# Fitting a minibinder to a Chitinophaga lipid-binding hydrolase

How does a small protein grip a surface where aromatic rings, hydroxyl groups and charges of both signs lie close together? This site on a lipid-binding hydrolase from Chitinophaga spans strands and loops, and any polar group a binder covers needs a partner to replace the water it loses.

Target sequence: MKKLAVLLFAVTAFTVACKKDDKNDTNPAAIGGSYTIEGKTYAADYAYWTGRDGLVITNKPQAPEYIENSVQISVDSLYFSDTFTYMGRSNINYDKKKNFFGSYVRYTASGVYGEGTEITNLSAGTLNVNRNNEIYTIKFNITVAGRPIQGTYVGRVEGKKYE

Starting minibinder, 83 residues: MELVYEKELKSGKLKVVAEAYIVDNTEEGVSALPFVKIFKDGKLVMINSYPVAHYANLEEAIKDIKKRANKKAKKVLEELLKQ

Nothing here is measured at the bench: structures and effects on binding are all computed. Each trial changes the best design so far, called the parent, and is compared with it.

## Trial 1

Does the binder attach better after V23E?

Prediction: No, it attaches less well. V23, on the binder's second strand, rests against target T120. Glutamate hydrogen-bonds to that threonine instead, but binder D24 loses its contacts with target N121, and binder E28 its backbone bond to target S90. These losses may outweigh the new bond.

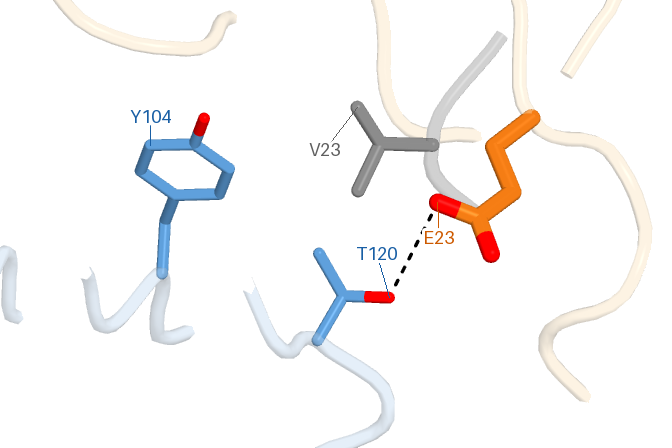
V23E beside target Y104 and T120, with the old side chain gray, the new one orange and target residues blue. Only one of the repeated predictions is pictured each time, with dashes for its possible hydrogen bonds; the text follows the consensus of the predictions, so the two can differ.

## Trial 2

In what direction, if any, does L33V move binding?

Prediction: It stays about level. L33, on the binder's third strand, lies against target Y104, while the shorter valine finds no lasting contact. Binder D24 gains a hydrogen bond to target T120, which may compensate.

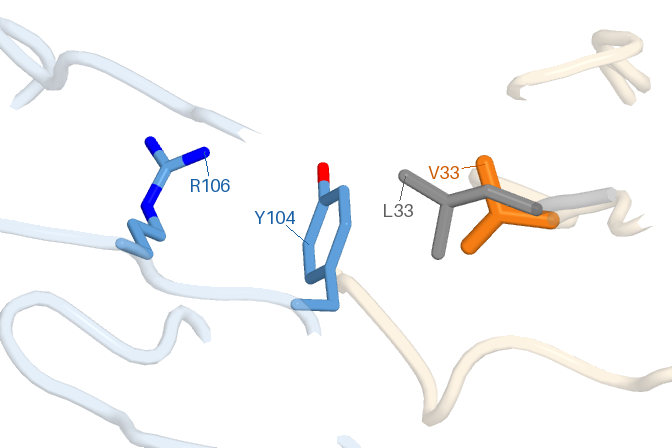
L33V with target Y104 and R106.

## Trial 3

Should D24E be avoided?

Prediction: No, it boosts binding. Both acids hydrogen-bond to the backbone of target N121, but glutamate, one carbon longer, also lies against target T120 and bonds to it. Binder V23 gains contact with target Y104, so the extra reach may seat this strand better. D24E is carried forward.

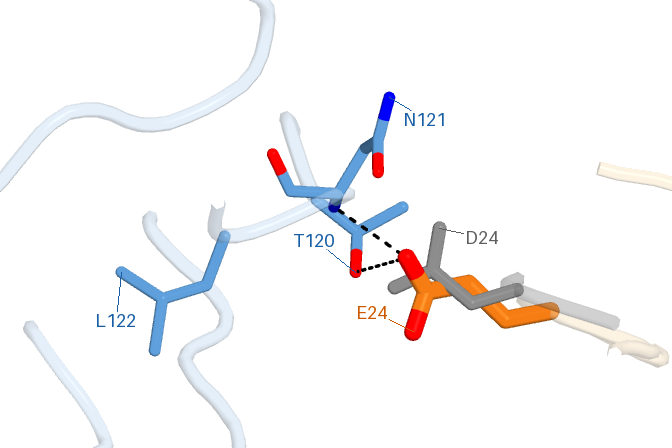
D24E near target T120, N121 and L122.

## Trial 4

Can the L44E variant out-bind the parent?

Prediction: No, it falls far short. L44, on the binder's fourth strand, sits against target Y113, which glutamate only grazes. The likely cost is trading a hydrophobic partner for that ring for a charge that prefers water.

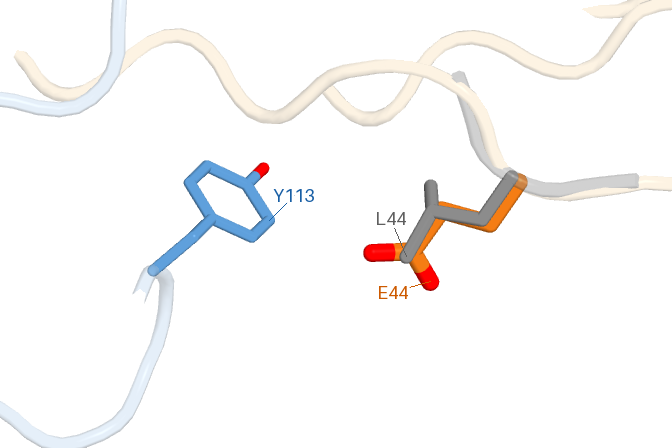
L44E beside target Y113, with the old binder laid onto the new pose.

## Trial 5

Would you expect E24Y to loosen the binder's hold?

Prediction: Yes, it loosens. Tyrosine touches and hydrogen-bonds to target N121 but gives up glutamate's contacts with target T120. A slim, flexible side chain seems to fit this loop better than a bulky ring.

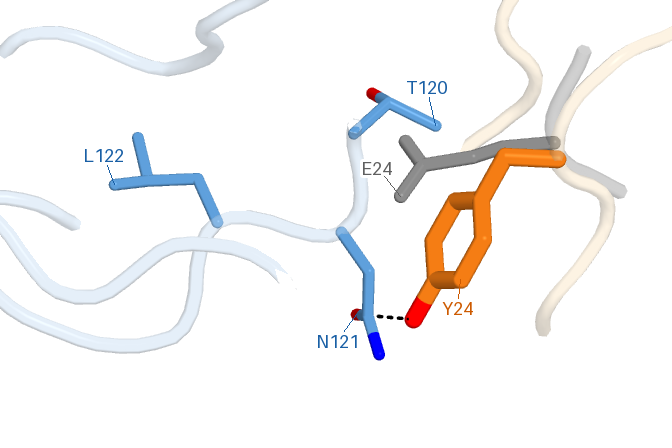
E24Y with target T120, N121 and L122.

## Trial 6

H54E: good idea or bad idea for binding?

Prediction: Bad idea; binding drops sharply. H54, on the binder's fifth strand, nestles among target D53, S74 and F101 and hydrogen-bonds to that serine. With glutamate, the binder cannot be placed reliably, so its contacts are unknown. Losing the ring and bringing an acid near target D53 are plausible causes.

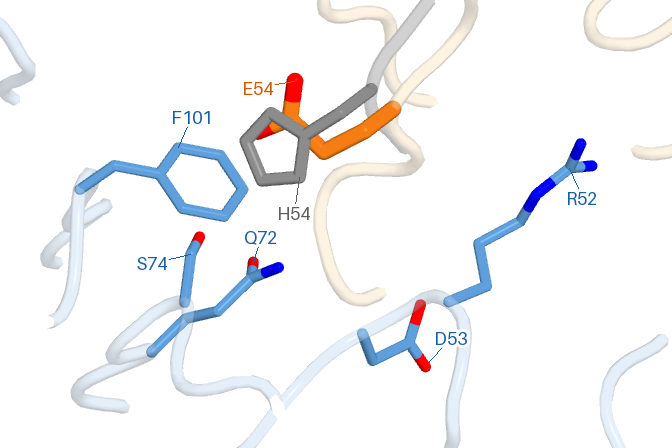
H54E among target R52, D53, Q72, S74 and F101.

## Trial 7

After P51I, does the binder attach better than before?

Prediction: No, about as before. The binder's loop proline touches target Y48, T50 and V56. Isoleucine keeps the first two contacts, apparently enough for one nonpolar side chain to replace another.

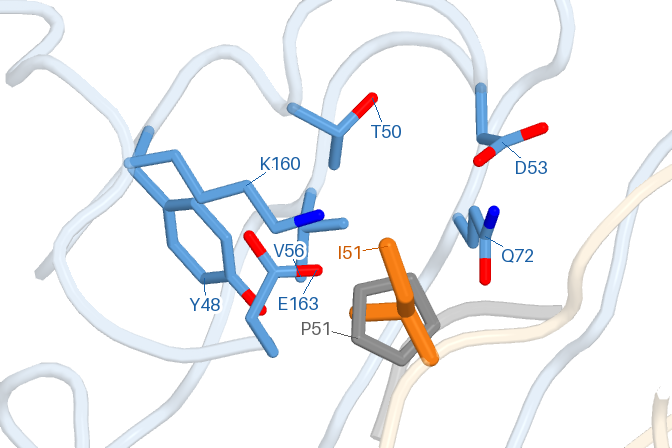
P51I with nearby target residues, including Y48, T50 and V56.

## Trial 8

Which way, if any, does M46Q move binding?

Prediction: Neither way; it stays put. The backbone of binder M46 hydrogen-bonds to target Y113, whereas glutamine merely brushes target E65 and Y113. This suggests that little depends on that bond.

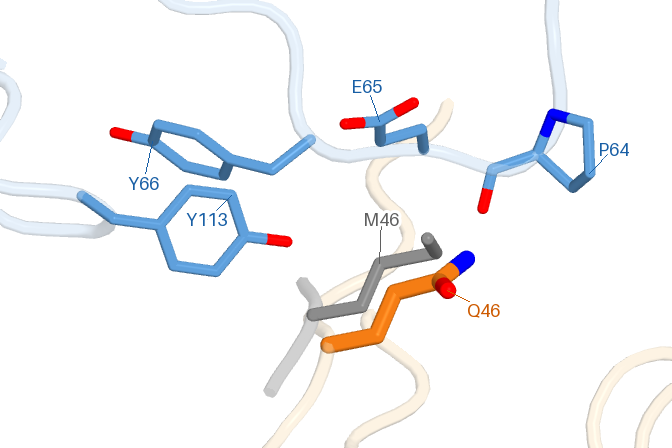
M46Q near target P64, E65, Y66 and Y113.

## Trial 9

Is E28D a change to avoid?

Prediction: No, it strengthens binding. In this binder loop, glutamate simply leans on target G88. Aspartate keeps that contact and adds hydrogen bonds to the backbone of target R89 and S90 and to the serine's side chain. The shorter acid probably holds its carboxylate where the target loop can cradle it. E28D joins D24E in the parent.

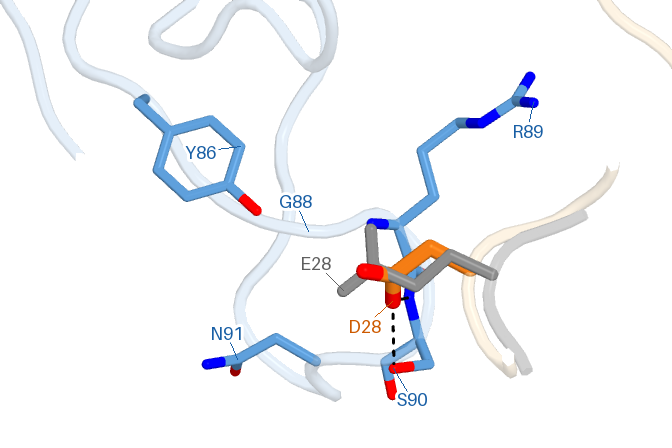
E28D beside target Y86, G88, R89, S90 and N91.

## Trial 10

Can Y50F make the binder outdo its parent?

Prediction: No, its binding falls short. Neither ring holds a lasting target contact from this binder loop in this comparison, so the contacts do not explain why removing the hydroxyl hurts.

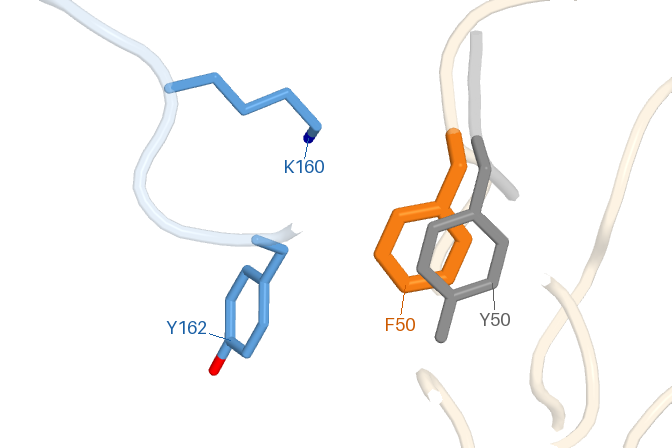
Y50F with target K160 and Y162.

## Trial 11

Would E27Y loosen the grip on the target?

Prediction: Yes, the grip weakens. The binder's loop glutamate rests on target S90, which tyrosine hardly meets. The large ring may be a poor match for this small polar residue.

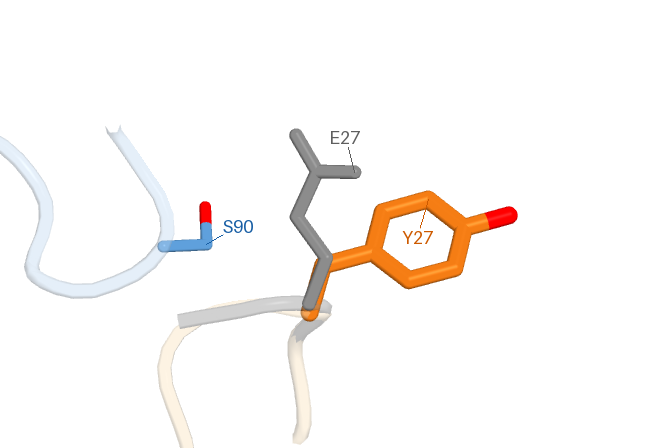
E27Y beside target S90.

## Trial 12

Is F35K a good or a bad idea for binding?

Prediction: A good idea; affinity rises greatly. Phenylalanine, on the binder's third strand, only skims target Y104 and E118. Lysine forms a salt bridge with that glutamate, despite the like charge of target R106 nearby.

The binder also shifts: its L44 meets target Y113, its N48 meets target Y66, and its S49 pairs backbones with target I67. The gain probably reflects both the charge pair and the new seating. F35K is carried forward with D24E/E28D.

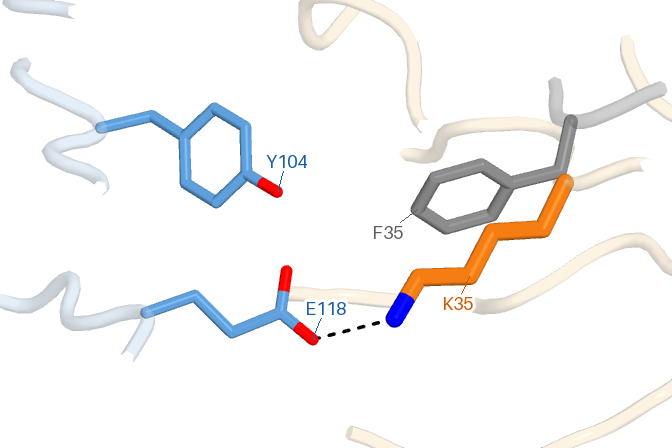
F35K near target Y104 and E118.

## Trial 13

Does S49D leave the binder better attached?

Prediction: No, it attaches less well. The binder's loop serine hydrogen-bonds to target R106. Aspartate makes a salt bridge there, but sits near the negative target E118 and loses the backbone bond to target I67. Contacts with target Y113, Y66 and E65 also lapse. Repulsion and poorer seating likely outweigh the bridge.

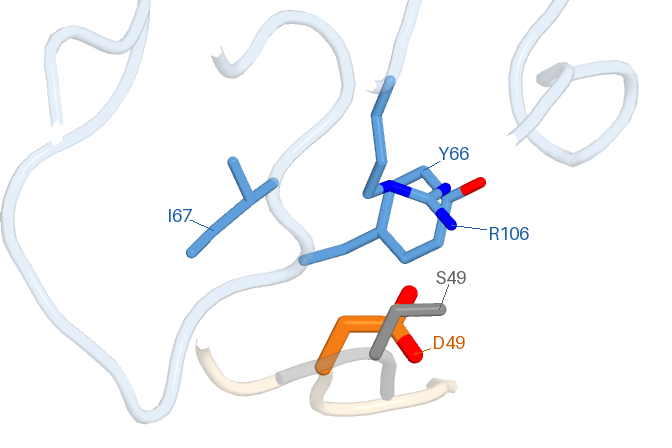
S49D with target Y66, I67 and R106.

## Trial 14

In what direction, if any, does L33K push binding?

Prediction: No direction; it holds about steady. Lysine trades leucine's contact with target Y104 for a salt bridge to target E118. Binder V23 and E24 take up contact with the tyrosine, while hydrogen bonds to target T120 and R106 disappear. Gains and losses seem to cancel.

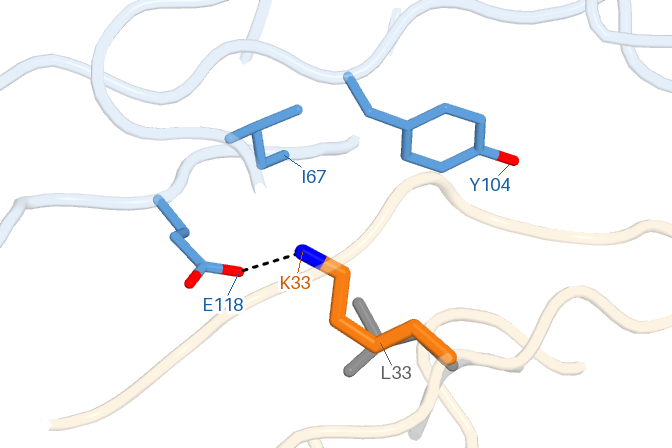
L33K among target I67, Y104 and E118.

## Trial 15

Should M46A be avoided?

Prediction: Not necessarily; it is neutral for binding. Methionine now only grazes target V112 and Y113, and alanine still brushes the latter. As with glutamine, there appears to be little to lose.

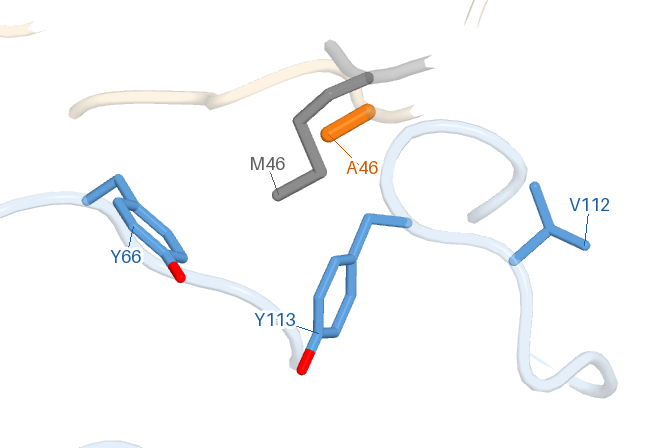
M46A near target Y66, V112 and Y113.

## Trial 16

Can the M1H variant bind more tightly than the parent?

Prediction: No, it falls short. The binder's first residue goes from faint contact with target E118 to hydrogen bonds with target Y104 and E118. These added contacts leave the decline unexplained.

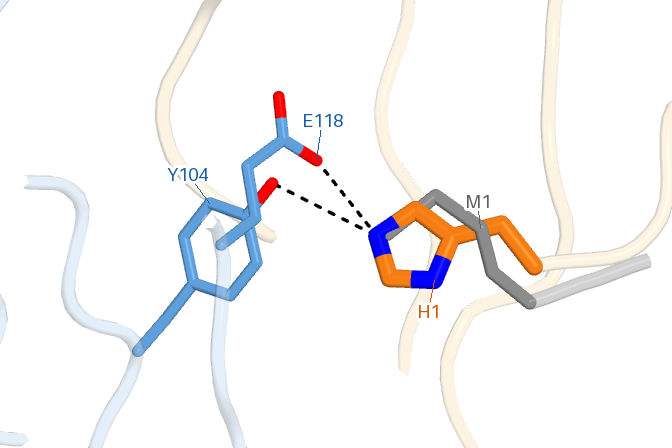
M1H beside target Y104 and E118.

## Trial 17

Would you expect P51T to slacken the binder's hold?

Prediction: No, the hold is about unchanged. Proline now lies against target V56 and I67. Threonine instead meets target D53 and Q72, hydrogen-bonding to the aspartate. Lost bonds from binder E24 to target T120 and from binder S49 to target R106 may offset that gain.

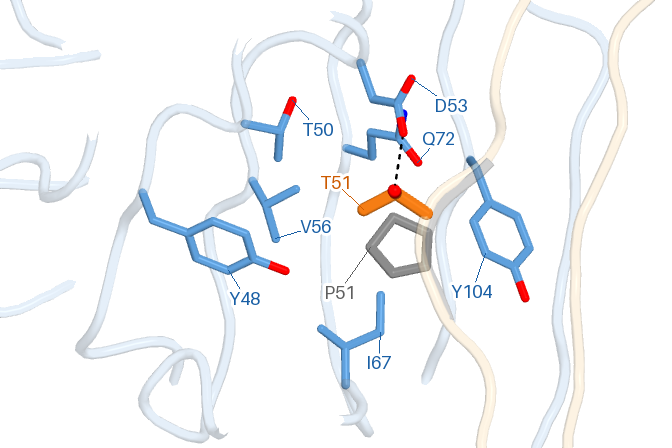
P51T with nearby target residues, including D53, V56, I67 and Q72.

## What does this target want from a binder?

The best design overall carries D24E/E28D/F35K. It is predicted to bind far better than the start, and its interface is modelled with confidence.

Final sequence: MELVYEKELKSGKLKVVAEAYIVENTEDGVSALPKVKIFKDGKLVMINSYPVAHYANLEEAIKDIKKRANKKAKKVLEELLKQ

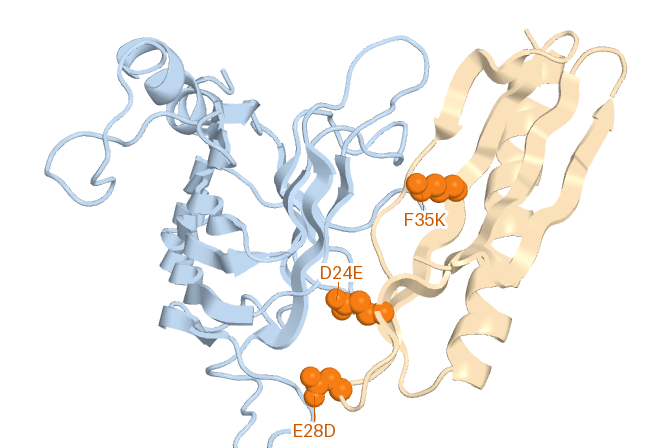
The whole final complex, with the target pale blue, the binder pale orange and the side chains changed by D24E/E28D/F35K as orange spheres.

The predictions favor charged side chains of suitable reach: lysine at binder position 35 for target E118, glutamate at 24 for target T120 and N121, and aspartate at 28 for the target loop from G88 to S90.

They also favor keeping the binder's H54 against target S74 and F101, its hydrophobic L44 and V23 against target Y113 and T120, and its small, neutral S49 beside target R106. An acid at any of these positions lowers predicted binding, most severely at 44 and 54. Tyrosine at binder position 24 or 27 is also disfavored, as are Y50F and M1H, for reasons that remain unclear in the last two cases.

Binder positions 33, 46 and 51 tolerate the replacements tried. A new hydrogen bond or salt bridge does not by itself ensure tighter predicted binding, so weigh it against neighboring charges and the contacts it displaces.